Student: What does the starting design look like, and how does it sit on its target?

The target, a host attachment protein from Lysobacter: MKTWILVADEAHARLFESERLDGELSEVADFVHPEAHHADRGHRDRLPRAHQSVGSARHGIEPRTSTEEKVTREFAAELSEFLNEARVAHRYDHLVLMAAPAFLGSVRSELDPQVARMVTHALDKQITDASVDRIRDELRHLH

The starting nanobody: EVQLVESGGGLVQAGGSLRLSCVASGINFSSYFMAWYRQPPGNERDWVATIIRKLTVKADSVKGRFTVSRDNAKNTLYLQMNSLEPEDTATYYCWDADNEIWGQGTLVTVSS

Tutor: Every structure and binding outcome here comes from computation, not experiment. Numbering is sequential along each chain, without an antibody scheme.

The binder's T56, K58 and D60 pair backbone to backbone with a target strand, at V32, D30 and V28. Its F33, W47, T50, I52 and V57 gather around F82 on a target helix, while L55 rests against target F31, F75 and E78. Binder R53 and K54 form salt bridges with that helix's glutamates.

Student: The first trial is T56->L, in CDR2. What happens?

Tutor: Predicted affinity increases, and this becomes the current lead. Leucine keeps threonine's backbone hydrogen bond to target V32, while binder W47 loses contact with target R91. These contacts don't explain the gain.

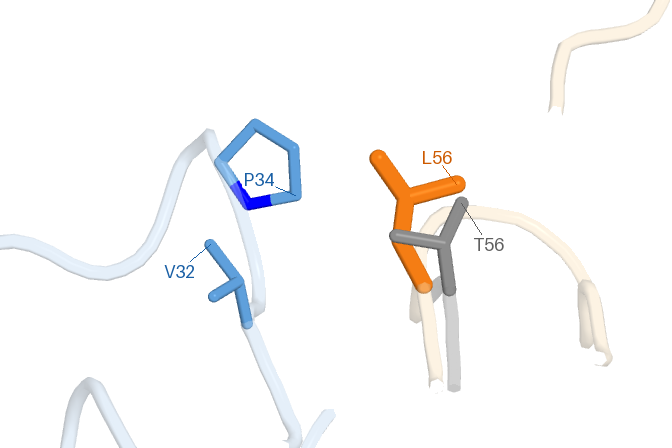
T56->L beside target V32 and P34, with the old side chain gray, the new one orange and target residues blue. Here and below, any dashes link polar atoms that lie close in one sampled model; the description keeps to bonds found in a majority of the models.

Student: What about K54->D with V57->F, both in CDR2?

Tutor: The pair is predicted to weaken binding. In the current lead, K54 touches target H33, forms salt bridges with E35 and E74, and makes a backbone hydrogen bond to E78. Aspartate holds no steady contact. F57 keeps valine's contacts with target F31 and F82 and adds E81, but the pose changes. Repulsion between acids is plausible, though the two replacements can't be judged separately.

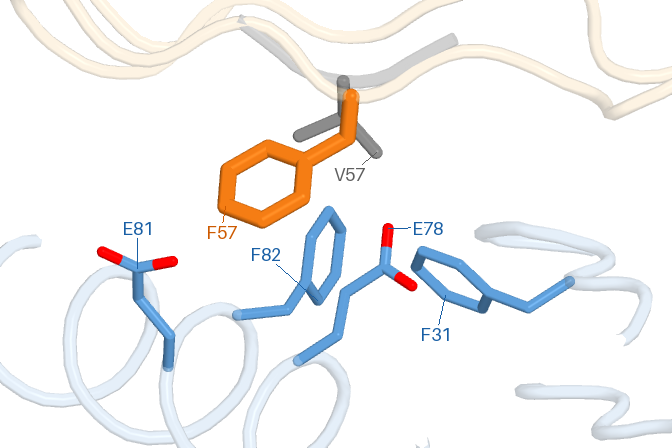
V57->F with target F31, E78, E81 and F82, the old binder laid onto the new pose.

Student: And K58->Y, further along CDR2?

Tutor: The prediction is essentially unchanged, so lysine stays. Either residue bonds to target D30 through the backbone, which may explain the tolerance.

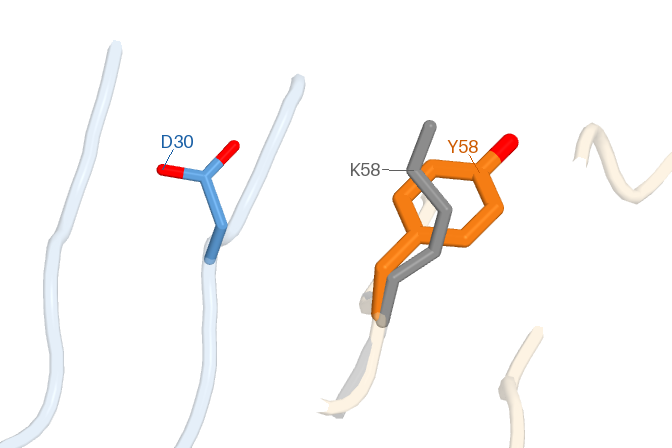
K58->Y beside target D30.

Student: How does F33->L fare, in CDR1?

Tutor: It is disfavored by the calculation. Phenylalanine lies against target E81, F82 and E85, whereas leucine reaches only E85. The broad ring seems better able to span this face of the helix.

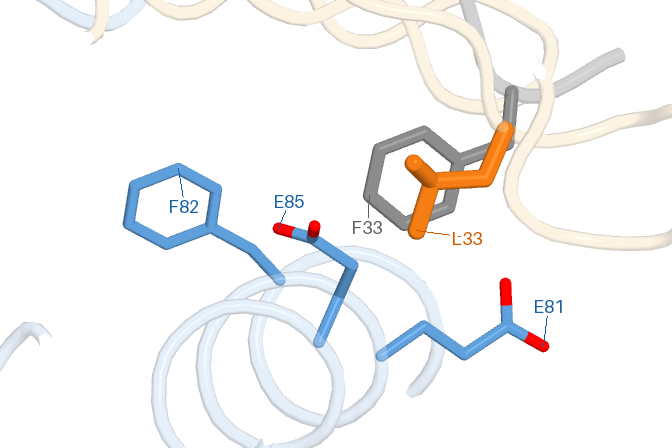
F33->L with target E81, F82 and E85.

Student: What does V57->I do?

Tutor: It gives a predicted loss. Isoleucine touches target F31 and F82 just as valine does, but binder T50 loses its contact with F82. The extra methyl group may crowd an already snug site.

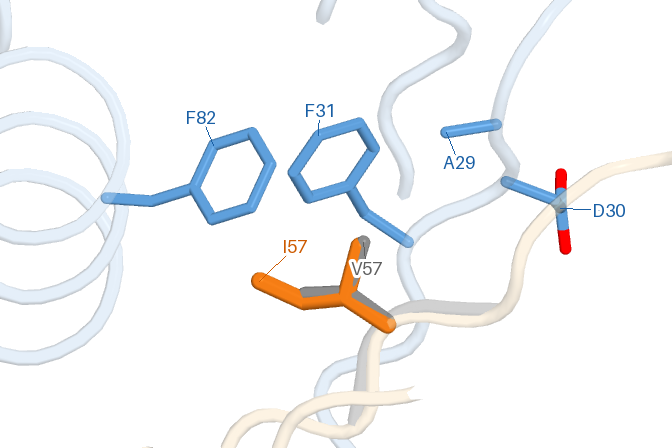
V57->I among target A29, D30, F31 and F82.

Student: And L55->I, in the same loop?

Tutor: Predicted affinity decreases sharply. In the current lead, leucine nestles among target F31, F75, E78 and L79. Isoleucine keeps F75 and E78 but trades F31 and L79 for V32 and H33. It branches closer to the backbone, so this hydrophobic patch probably selects for shape as well as greasiness.

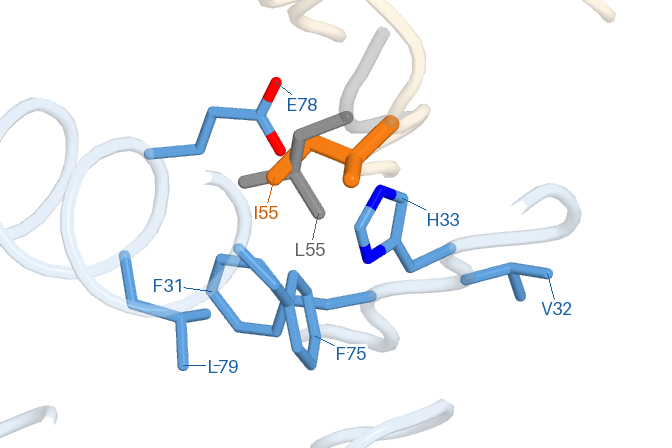
L55->I with target F31, V32, H33, F75, E78 and L79.

Student: What comes of I52->K with R53->K, in CDR2?

Tutor: A large predicted loss, and the binder can't be placed reliably. In the current lead, I52 contacts target E78, E81 and F82, and R53 forms a salt bridge with E81. A charge beside the target's F82 ring could be costly, but the trial isolates neither replacement.

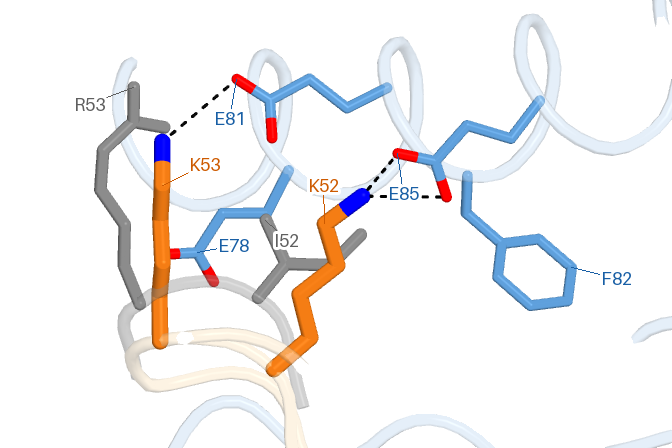
I52->K and R53->K with target E78, E81, F82 and E85.

Student: How about K54->L with L55->S?

Tutor: This is strongly disfavored by the calculation, with no dependable pose to inspect. It removes both the charge that pairs with target E35 and E74 and the leucine that meets F31, F75 and L79. Small, polar serine seems ill suited to that patch, though either replacement could contribute.

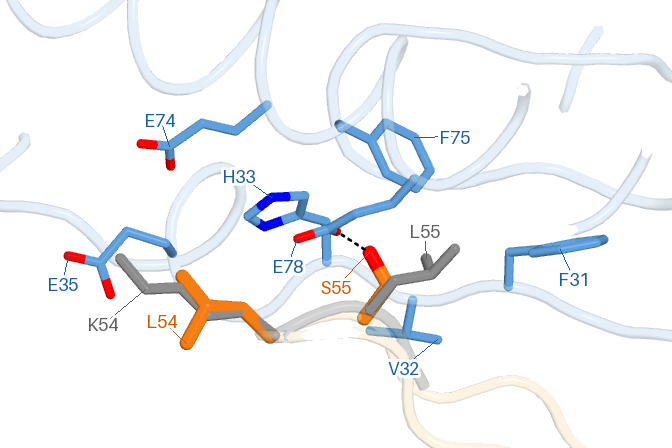
K54->L and L55->S near target F31, E35, E74, F75 and E78.

Student: Back in CDR1, what does F33->R give?

Tutor: It is predicted to diminish binding. Arginine forms a salt bridge with target E85 but gives up the ring's packing against E81 and F82. Binder W47 and T50 also lose F82, suggesting that phenylalanine helps hold this cluster together.

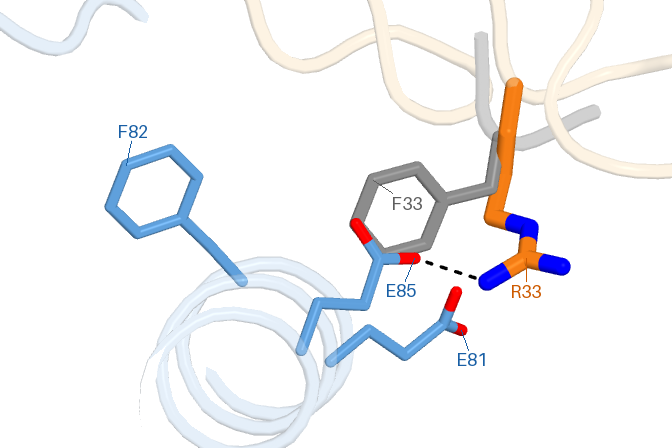
F33->R beside target E81, F82 and E85.

Student: What happens when K58->Y is combined with A97->K, in CDR3?

Tutor: The combination is predicted to strengthen binding, and both replacements join T56->L in the current lead. Y58 keeps the backbone bond to target D30. Where alanine only grazes target E85, K97 packs against it, and binder W95 now does too. Since K58->Y alone makes little difference, A97->K is the likely contributor, alone or together with tyrosine. A long, positive side chain suits this acidic surface, although no salt bridge appears for it.

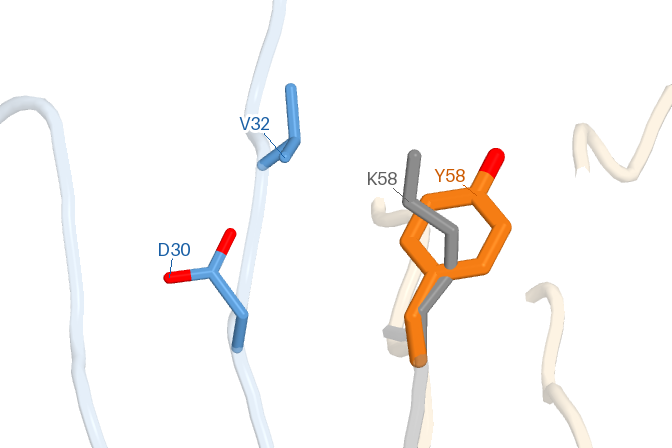
K58->Y with target D30 and V32.

Student: From there, what about L55->P with Y58->W?

Tutor: Predicted affinity decreases steeply, and the pose becomes uncertain. Proline lacks leucine's reach toward target F31, F75 and L79, and it constrains the backbone beside the paired strand. Tryptophan could in principle keep tyrosine's backbone bond to target D30, but each replacement's share is unknown.

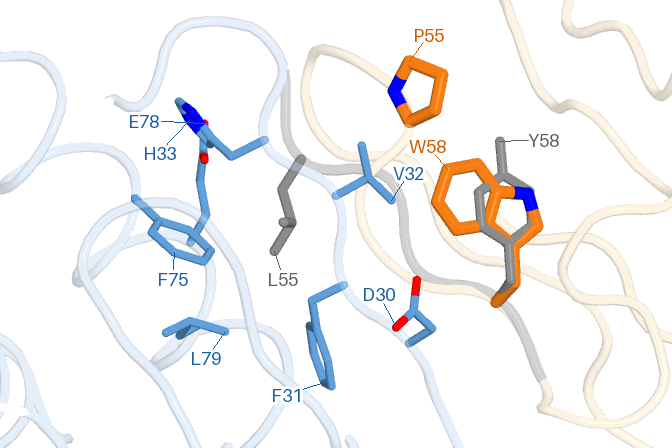
L55->P and Y58->W laid onto the earlier design's pose, near target D30, F31, F75 and L79.

Student: And I52->Y with L55->E?

Tutor: Together they are predicted to weaken binding greatly, leaving no trustworthy pose. Tyrosine may be too bulky for isoleucine's place against target E78, E81 and F82. Glutamate would bring a negative charge into leucine's hydrophobic patch, next to target E78. Either or both could be responsible.

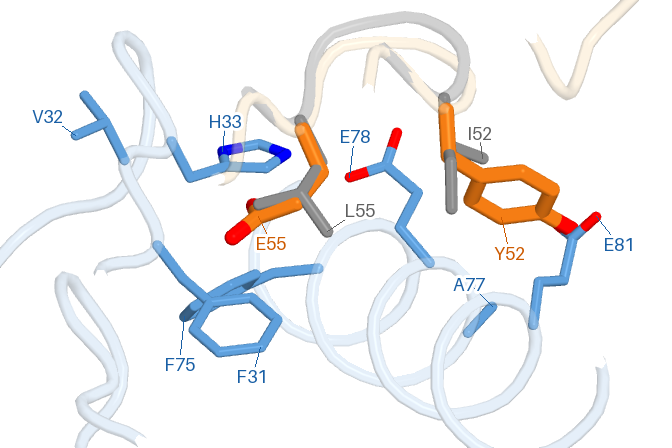
I52->Y and L55->E laid onto the earlier design's pose, near target F31, F75, E78 and E81.

Student: What does K54->N do?

Tutor: Predicted affinity holds about level, and the current lead keeps lysine. Asparagine gives up the salt bridge to target E35, touches H33 and preserves the backbone hydrogen bond to E78. The positive charge therefore looks dispensable here.

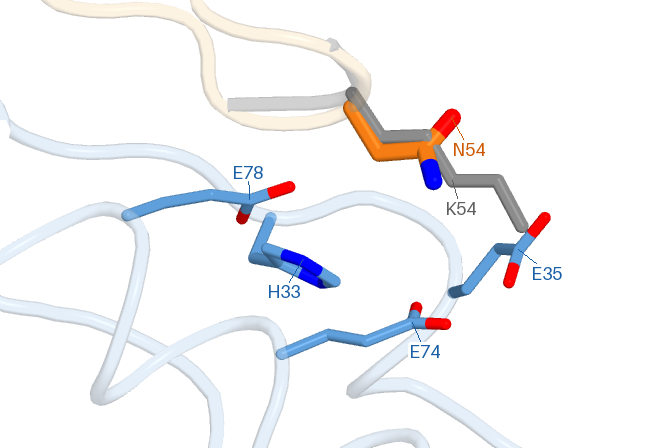
K54->N with target H33, E35, E74 and E78.

Student: And S30->L, in the binder's CDR1?

Tutor: The calculation finds little difference, so serine stays. Neither side chain makes a lasting contact with the target, which probably explains it.

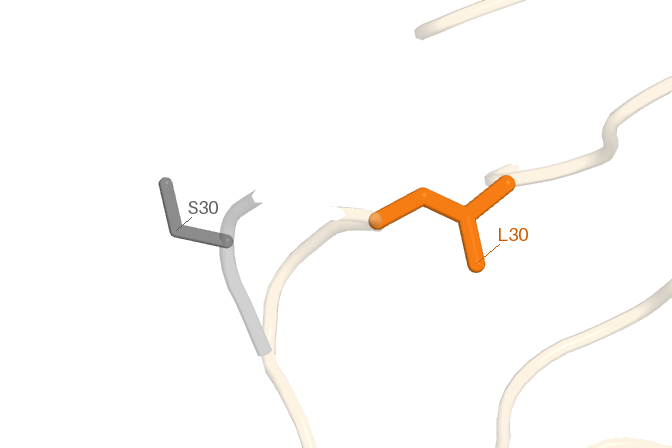
S30->L, with the old binder laid onto the new pose and no target residue near enough to draw.

Student: How does F33->R fare alongside A59->Y, in CDR2?

Tutor: The result is a large predicted loss. Arginine exchanges phenylalanine's packing for salt bridges with target E81 and E85. Binder W47 and T50 again lose target F82, and binder I52 loses target E78. Alanine brushes target V28 and A29, and tyrosine only V28. F33->R is already disfavored alone, and tyrosine may add to the cost, but the current lead differs between those trials.

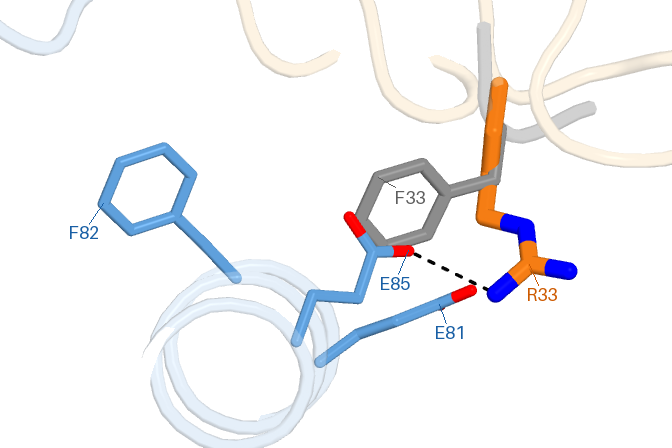
F33->R near target E81, F82 and E85.

Student: Which design comes out best overall?

Tutor: The one carrying T56->L, K58->Y and A97->K. Its interface is modelled with confidence, and it shows a large predicted gain over the start.

Its sequence: EVQLVESGGGLVQAGGSLRLSCVASGINFSSYFMAWYRQPPGNERDWVATIIRKLLVYADSVKGRFTVSRDNAKNTLYLQMNSLEPEDTATYYCWDKDNEIWGQGTLVTVSS

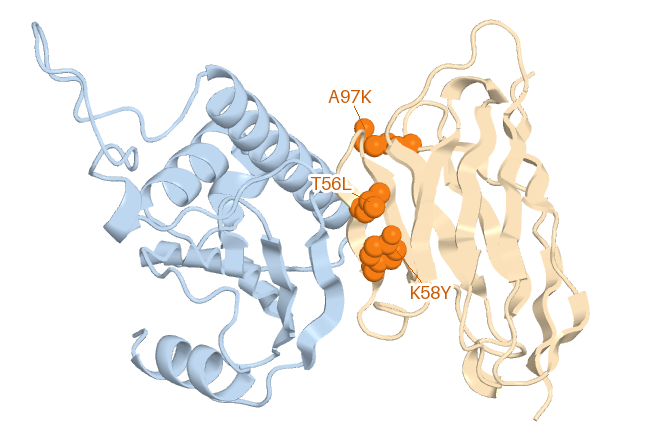
The final complex, with the target pale blue, the binder pale orange, and binder L56, Y58 and K97 as orange spheres.

Student: So what does this target want from a binder?

Tutor: The predictions favor a closely fitted hydrophobic core beside a paired strand. That means leucine at binder position 55 against target F31, F75 and L79, compact valine at 57 against F31 and F82, and phenylalanine at 33 across E81, F82 and E85. Isoleucine at 52 also seems worth keeping, though the evidence comes only from paired replacements.

Binder positions 56, 58 and 60 hold the target strand through their backbones, with leucine favored over threonine at 56 and either lysine or tyrosine accepted at 58. At the binder's edges, 54 accepts lysine or asparagine, and lysine at 97 appears useful for reaching target E85.

The predictions argue against reshaping the core, even conservatively, or putting charged and polar residues into it. Acidic as this surface is, new salt bridges are not predicted to repay lost packing around target F82.